User: What chemical problem does this site on the DUF3343 domain-containing protein from a Clostridiales bacterium pose for a nanobody?

The target sequence: MVDCTAVIGSMTTAQKAQKALATAAIRANVVKLDSSVTKRGCAYGVEYDCIQEANVKAVLNASGICISRIVRGGGYM

The starting nanobody: QVQLVESGGGLVQAGDSLRLSCAASGLTSSIIIEGWFRQAPGREREFVASIHVKSGEKYGTDSVKGRFAISRDNAKNTMYLQMNSLKPEDTAVYYCAAITRSPSGTLSVYWGQGTQVTVSS

In silico complex, binder last:
Amino acid sequence: MVDCTAVIGSMTTAQKAQKALATAAIRANVVKLDSSVTKRGCAYGVEYDCIQEANVKAVLNASGICISRIVRGGGYM
Amino acid sequence: QVQLVESGGGLVQAGDSLRLSCAASGLTSSIIIEGWFRQAPGREREFVASIHVKSGEKYGTDSVKGRFAISRDNAKNTMYLQMNSLKPEDTAVYYCAAITRSPSGTLSVYWGQGTQVTVSS
Repeated sequence: MVDCTAVIGSMTTAQKAQKALATAAIRANVVKLDSSVTKRGCAYGVEYDCIQEANVKAVLNASGICISRIVRGGGYM
Repeated sequence: QVQLVESGGGLVQAGDSLRLSCAASGLTSSIIIEGWFRQAPGREREFVASIHVKSGEKYGTDSVKGRFAISRDNAKNTMYLQMNSLKPEDTAVYYCAAITRSPSGTLSVYWGQGTQVTVSS
């Protein structure tokens, strides 16, 4: 399994994103991202199984939640 | 399968109100999210508002908050967008959309064909 992260922004917006994904039965965790990823300081996103990426994009778009970028940081095996 | 049919668009003047309707048919019990998007000429389609069926949670883009209200009559499988205090910049084709979840967990997105809203100054 490989984890993907949709970078969003504020903690509040990332929490809204997680709740929206839960209504679609998509498991996701809110994660804090450091400045090496965001280039502007800390930001928040949602981490999900990469196989769900198309569904994550659809749900967040339908919830008015913008994704600034997607980072693929799956397992290191 | 879900079919979506929009109605209620038209030509109005700035400050007027319109109510858009989106009637859903087919496997409507599978719908988990419904929403409105709009597309102005030469622009990308943008999110306007949505409602999540199970939670009742509503979302709206900042430019329409306080002016547009989304609602859903679950018994009629019909979603509405009440648009008040319309501005020329609200001119667009408005699309309804639905996200469905199958028993297997597959999500699908369905779109209506759109209804034109034109707001003259």

Advisor: The site is mostly helical and rich in alanine, whose methyl group offers little to grip. A binder has to cover these small nonpolar groups while accommodating the polar side chains and lysines among them. All structures and binding outcomes here are computed, not measured. Numbering runs sequentially along each chain rather than following an antibody scheme.

User: The first round is I99Y in CDR3, where Ile99 rests against the target's Ala58, Val59 and Ala62. What happens?

Advisor: It ranks worse than the start, which remains the running best. No reliable pose emerges, but a tyrosine ring may be too bulky to sit against this helix.

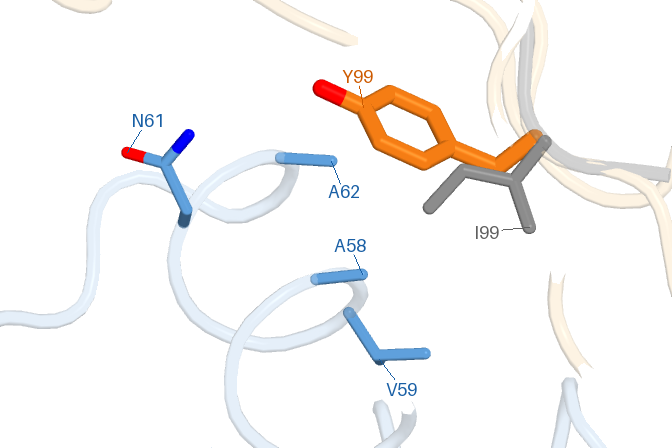
I99Y laid onto the earlier design's pose, with the old side chain gray, the new one orange, and target Ala58, Val59, Asn61 and Ala62 blue. The close-ups each come from a single predicted structure, whose polar contacts are dashed; the description keeps to bonds found in a majority of the models.

User: What about L107N, also in CDR3? Leu107 lies against the target's Asn55.

Advisor: The variant is predicted to bind worse, so leucine stays. Its placement is uncertain; plausibly, a polar amide pays more to leave water and packs less well than leucine.

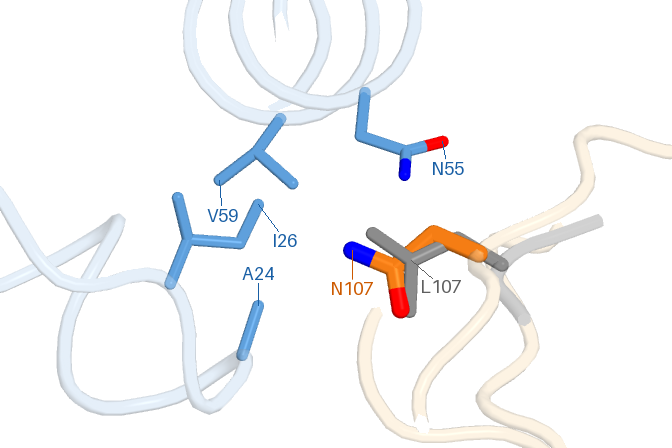
L107N with target Ala24, Ile26, Asn55 and Val59.

User: In CDR2, Glu57 has no consistent contact with the target. How does E57D fare?

Advisor: It ranks better and becomes the running best. Asp57 forms a salt bridge with the target's Lys19. The charge is unchanged, so the shorter, less flexible side chain probably holds its carboxylate in a more useful place.

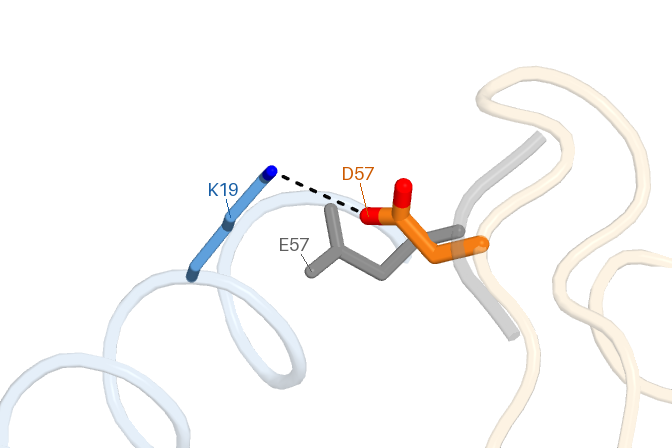
E57D with target Lys19.

User: Next is E34M/S108N, in CDR1 and CDR3. Neither Glu34 nor Ser108 steadily touches the target.

Advisor: The pair is predicted to bind better, and both edits carry forward. Met34 and Asn108 make no lasting target contact either, so the contacts don't explain the gain, and neither edit can be credited alone.

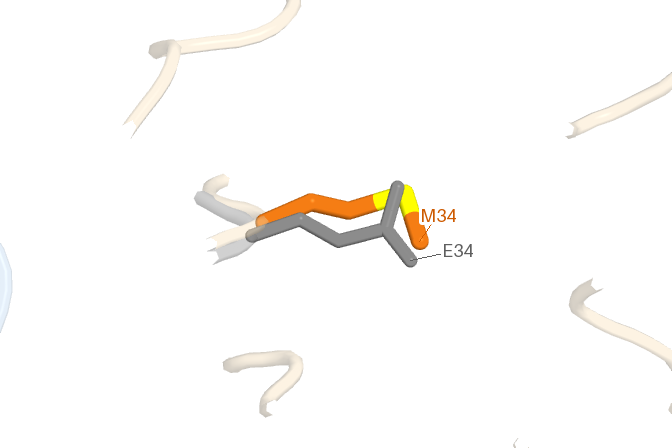
E34M, with no target residue close enough to draw.

User: His52 in CDR2 touches the target's Ala20 and hydrogen-bonds to its Thr23 and Ser63. What does H52F do?

Advisor: It ranks worse and is set aside. Phe52 meets target Ala20, Thr23 and Val59, but its ring cannot make histidine's hydrogen bonds, which may be the cost in this setting. Elsewhere, the backbone of binder Leu107 gains a hydrogen bond to target Asn55, while binder Arg101 loses contact with target Ala25.

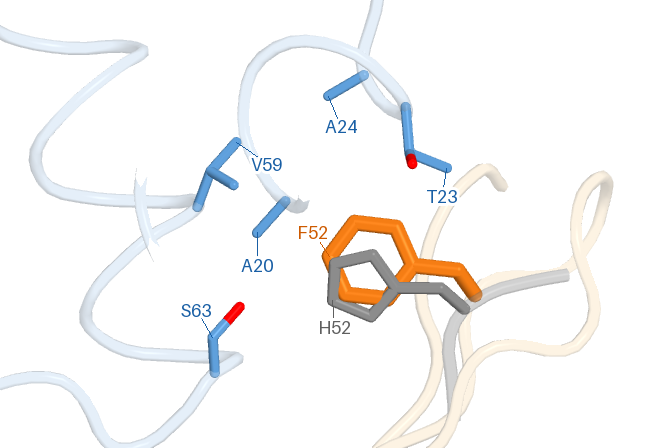
H52F with target Ala20, Thr23, Ala24, Val59 and Ser63.

User: And I33W in CDR1, where Ile33 leans on the target's Val59?

Advisor: This is predicted to bind far worse, and Ile33 stays. There is no dependable pose to inspect, though the large indole likely overfills a space that fits isoleucine.

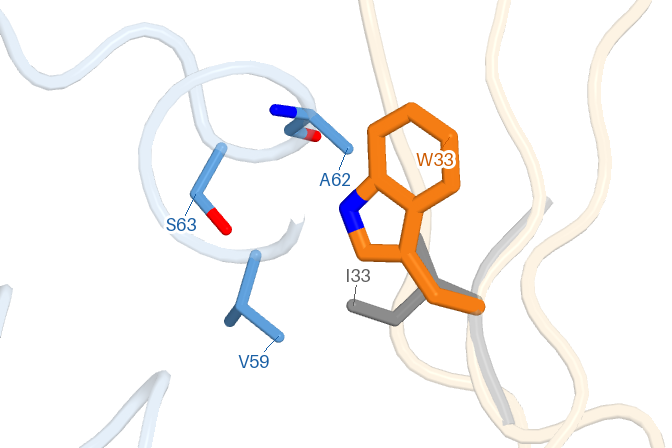
I33W laid onto the earlier design's pose, with target Val59, Ala62 and Ser63.

User: Tyr59 in CDR2 sits against the target's Ser63. How does Y59I compare?

Advisor: It ranks far worse than the running best and cannot be placed with confidence. A short, branched side chain probably cannot replace the reach and flat face of tyrosine, which is retained.

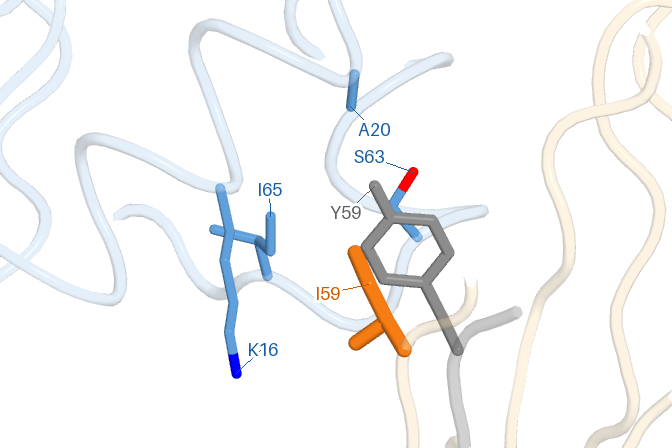
Y59I with target Lys16, Ala20, Ser63 and Ile65.

User: What about D57F/R101V? Asp57 pairs with target Lys19, while Arg101 in CDR3 hydrogen-bonds to the backbone of target Ala24 and touches the neighboring Ala25.

Advisor: Together they are predicted to bind far worse, and both are dropped. The pose is unresolved, but neither new side chain can form a salt bridge or a conventional hydrogen bond. Either loss, or both, could be responsible.

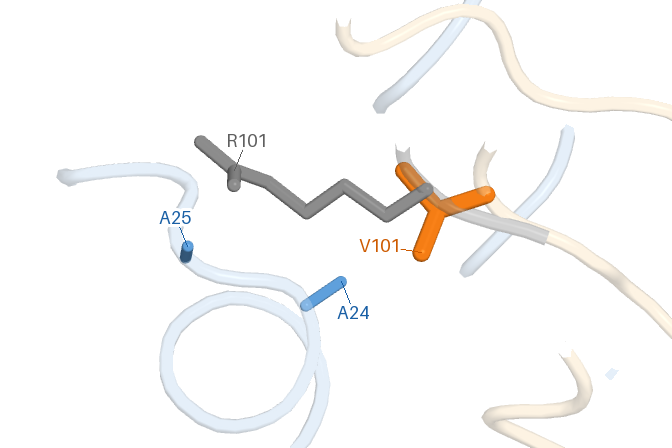
R101V with target Ala24 and Ala25.

User: How does D57W do alone, replacing the aspartate that pairs with target Lys19?

Advisor: It ranks far worse, so Asp57 stays. Trp57 lies against target Lys19 and Thr23, but a bulky, neutral ring appears to be a poor exchange for a compact carboxylate beside a lysine.

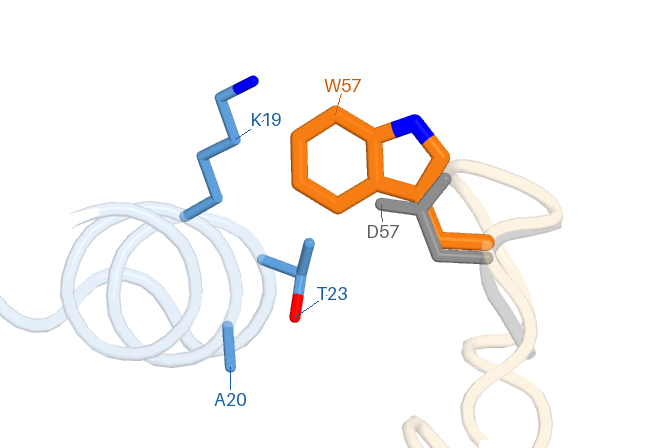
D57W with target Lys19, Ala20 and Thr23.

User: Y59L changes the tyrosine resting on target Ser63. What is the result?

Advisor: The design is predicted to bind far worse and yields no trustworthy pose, so tyrosine remains. Leucine and isoleucine branch differently yet fare alike, suggesting that the trouble lies in exchanging the phenol ring for an aliphatic group.

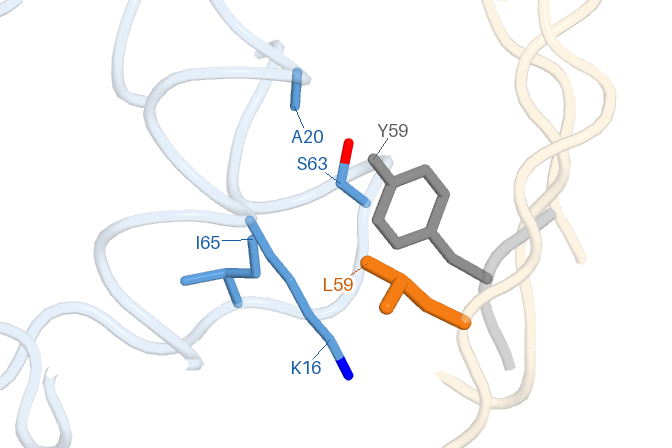
Y59L with target Lys16, Ala20, Ser63 and Ile65.

User: And D57I, at the binder's salt bridge to target Lys19?

Advisor: It ranks worse and is not kept. Ile57 still touches that lysine but cannot complement its charge. As with tryptophan, nonpolar contact seems insufficient here.

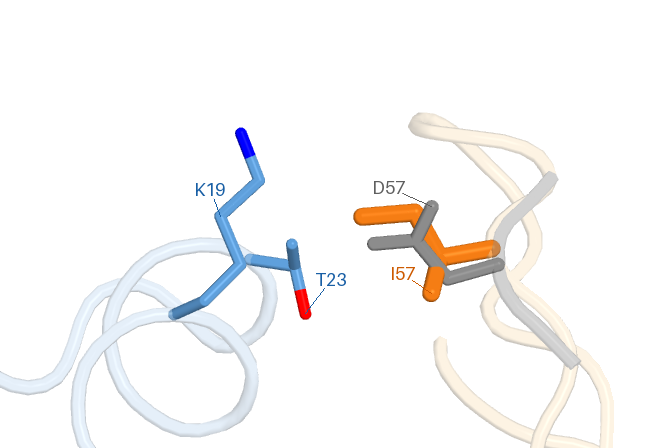
D57I with target Lys19 and Thr23.

User: Next comes S55T/D57E in CDR2. Ser55 grazes target Thr23, and Asp57 pairs with target Lys19.

Advisor: This combination is predicted to bind worse, leaving the running best unchanged. Thr55 still grazes the threonine and Glu57 keeps the salt bridge, so the contacts offer no clear explanation. A preference for the shorter acid would agree with the earlier E57D round, although S55T may contribute.

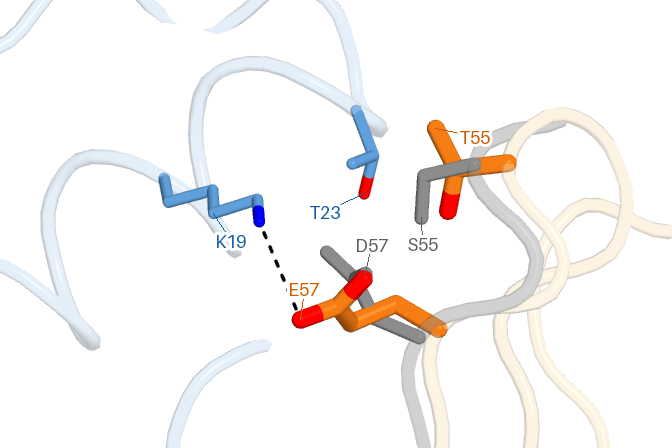
S55T/D57E with target Lys19 and Thr23.

User: What about H52F/S55T? His52 touches target Ala20 and hydrogen-bonds to target Thr23 and Ser63, while Ser55 only brushes that threonine.

Advisor: The pair ranks worse, and neither edit carries forward. Phe52 contacts target Ala20 and Thr23, Thr55 settles against that threonine, and the backbones of binder Gly105 and Leu107 gain hydrogen bonds to target Asn55. In this design, those additions apparently do not repay the loss of histidine's hydrogen bonds.

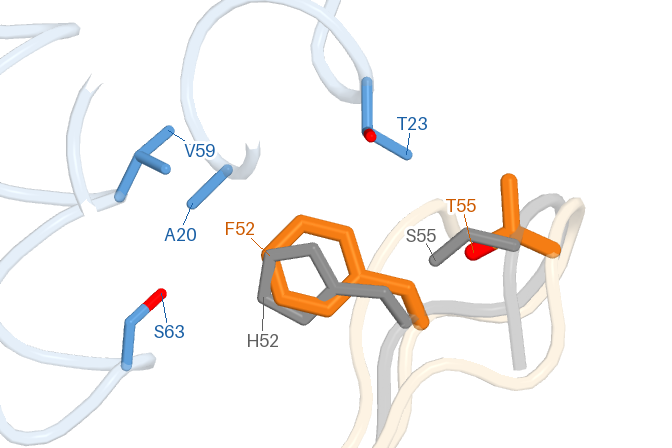
H52F/S55T with target Ala20, Thr23, Val59 and Ser63.

User: In the running best, Ile99 lies against target Ala58. How does I99V fare?

Advisor: It is predicted to bind better and becomes the running best. Val99 only skims target Ala58 and Ala62. However, binder Ile33 now reaches target Ala62, and the backbones of binder Gly105 and Leu107 hydrogen-bond to target Asn55, though binder Arg101 leaves target Ala25. A smaller side chain may let the neighboring loops settle closer, which also fits the result with bulky tyrosine.

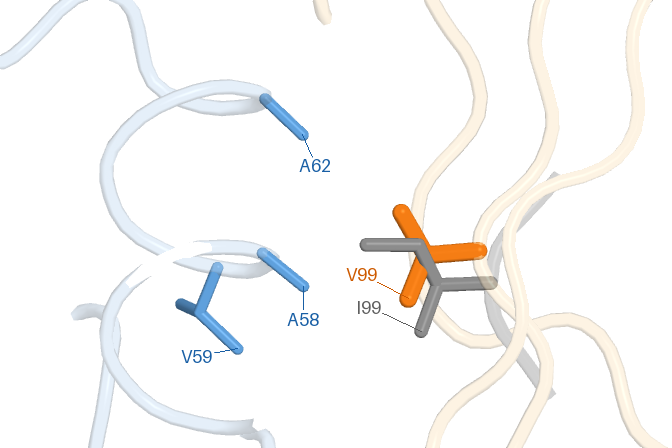
I99V with target Ala58, Val59 and Ala62.

User: Now H52F/K54R/V109T. His52 touches target Ala20 and hydrogen-bonds to target Thr23 and Ser63. Lys54 in CDR2 has no stable target contact, and Val109 in CDR3 brushes target Ala58.

Advisor: The trio ranks better, and all three edits join the running best. Phe52 rests on target Ala20 and Thr23, Arg54 makes no consistent contact, and Thr109 still brushes target Ala58. Binder Ile32 loses its contact with target Ala24, and binder Asp57 loses its salt bridge to target Lys19.

These contacts do not account for the gain. Since H52F ranks worse in the earlier rounds, its effect may depend on the accompanying edits or on Val99, or the other edits may simply outweigh its cost.

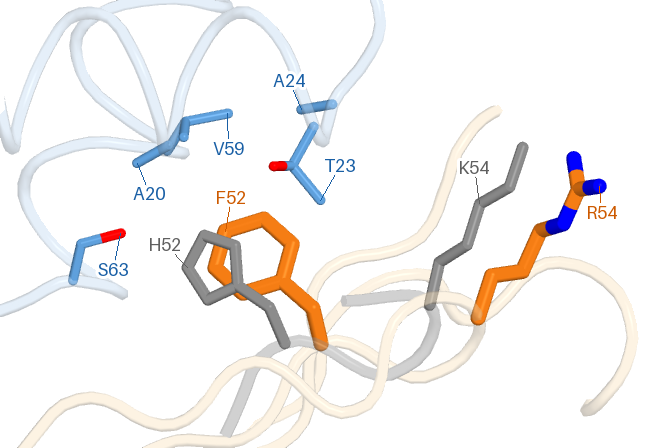
H52F/K54R with target Ala20, Thr23, Ala24, Val59 and Ser63.

User: Binder Tyr59 now contacts target Lys16, Ala20 and Ser63. What does Y59S do?

Advisor: With serine, the design is predicted to bind worse, so tyrosine stays. Ser59 scarcely reaches target Ser63. A hydroxyl on so short a side chain probably cannot make up for the surface the ring covers.

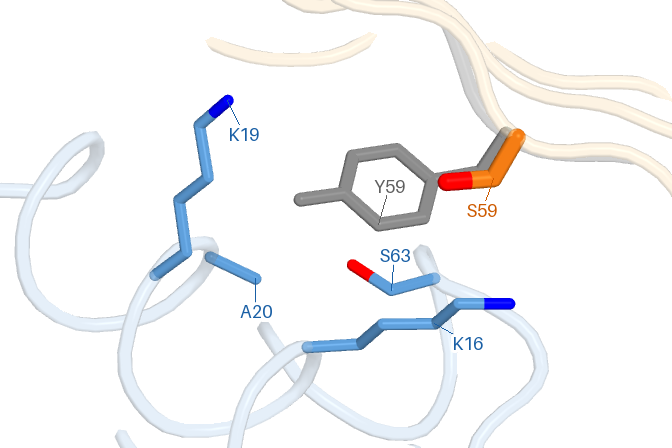
Y59S with target Lys16, Lys19, Ala20 and Ser63.

User: Which design is best overall?

Advisor: The one carrying E34M/H52F/K54R/E57D/I99V/S108N/V109T. It ranks far better than the start, and its interface is predicted with confidence.

Its sequence: QVQLVESGGGLVQAGDSLRLSCAASGLTSSIIIMGWFRQAPGREREFVASIFVRSGDKYGTDSVKGRFAISRDNAKNTMYLQMNSLKPEDTAVYYCAAVTRSPSGTLNTYWGQGTQVTVSS

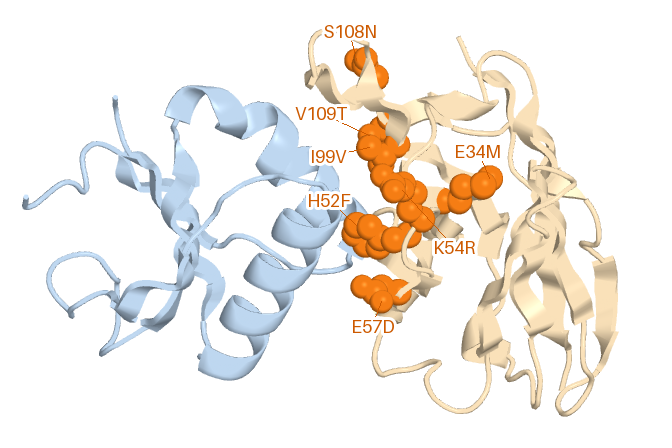
The whole final complex, with the target pale blue, the binder pale orange, and side chains that differ from the start as orange spheres.

User: What does this target want from a binder?

Advisor: The predictions favor modest nonpolar side chains against the helix bearing target Ala58, Val59 and Ala62: isoleucine at binder position 33 and valine at 99. They also favor tyrosine at binder position 59, spanning target Lys16, Ala20 and Ser63, and leucine at 107, against target Asn55.

In the modelled interface, binder Ser50 and Arg101 hydrogen-bond to the target backbone at Ala62 and Ala24, respectively, while the CDR3 backbone bonds to target Asn55. Framework Phe37 and Phe47 cover target Asn61 through Gly64. No round isolates these contacts, nor the possible repulsion between binder Lys65 and nearby target Lys16.

Aspartate is the favored residue among those tried at binder position 57, although its salt bridge is absent from the final model. Position 52 depends on context: histidine ranks better in the direct comparison, and phenylalanine is carried forward only alongside K54R/V109T.

The predictions argue against large aromatics at binder positions 33 and 99, hydrophobic residues at 57, asparagine at 107, and giving up the tyrosine ring at 59.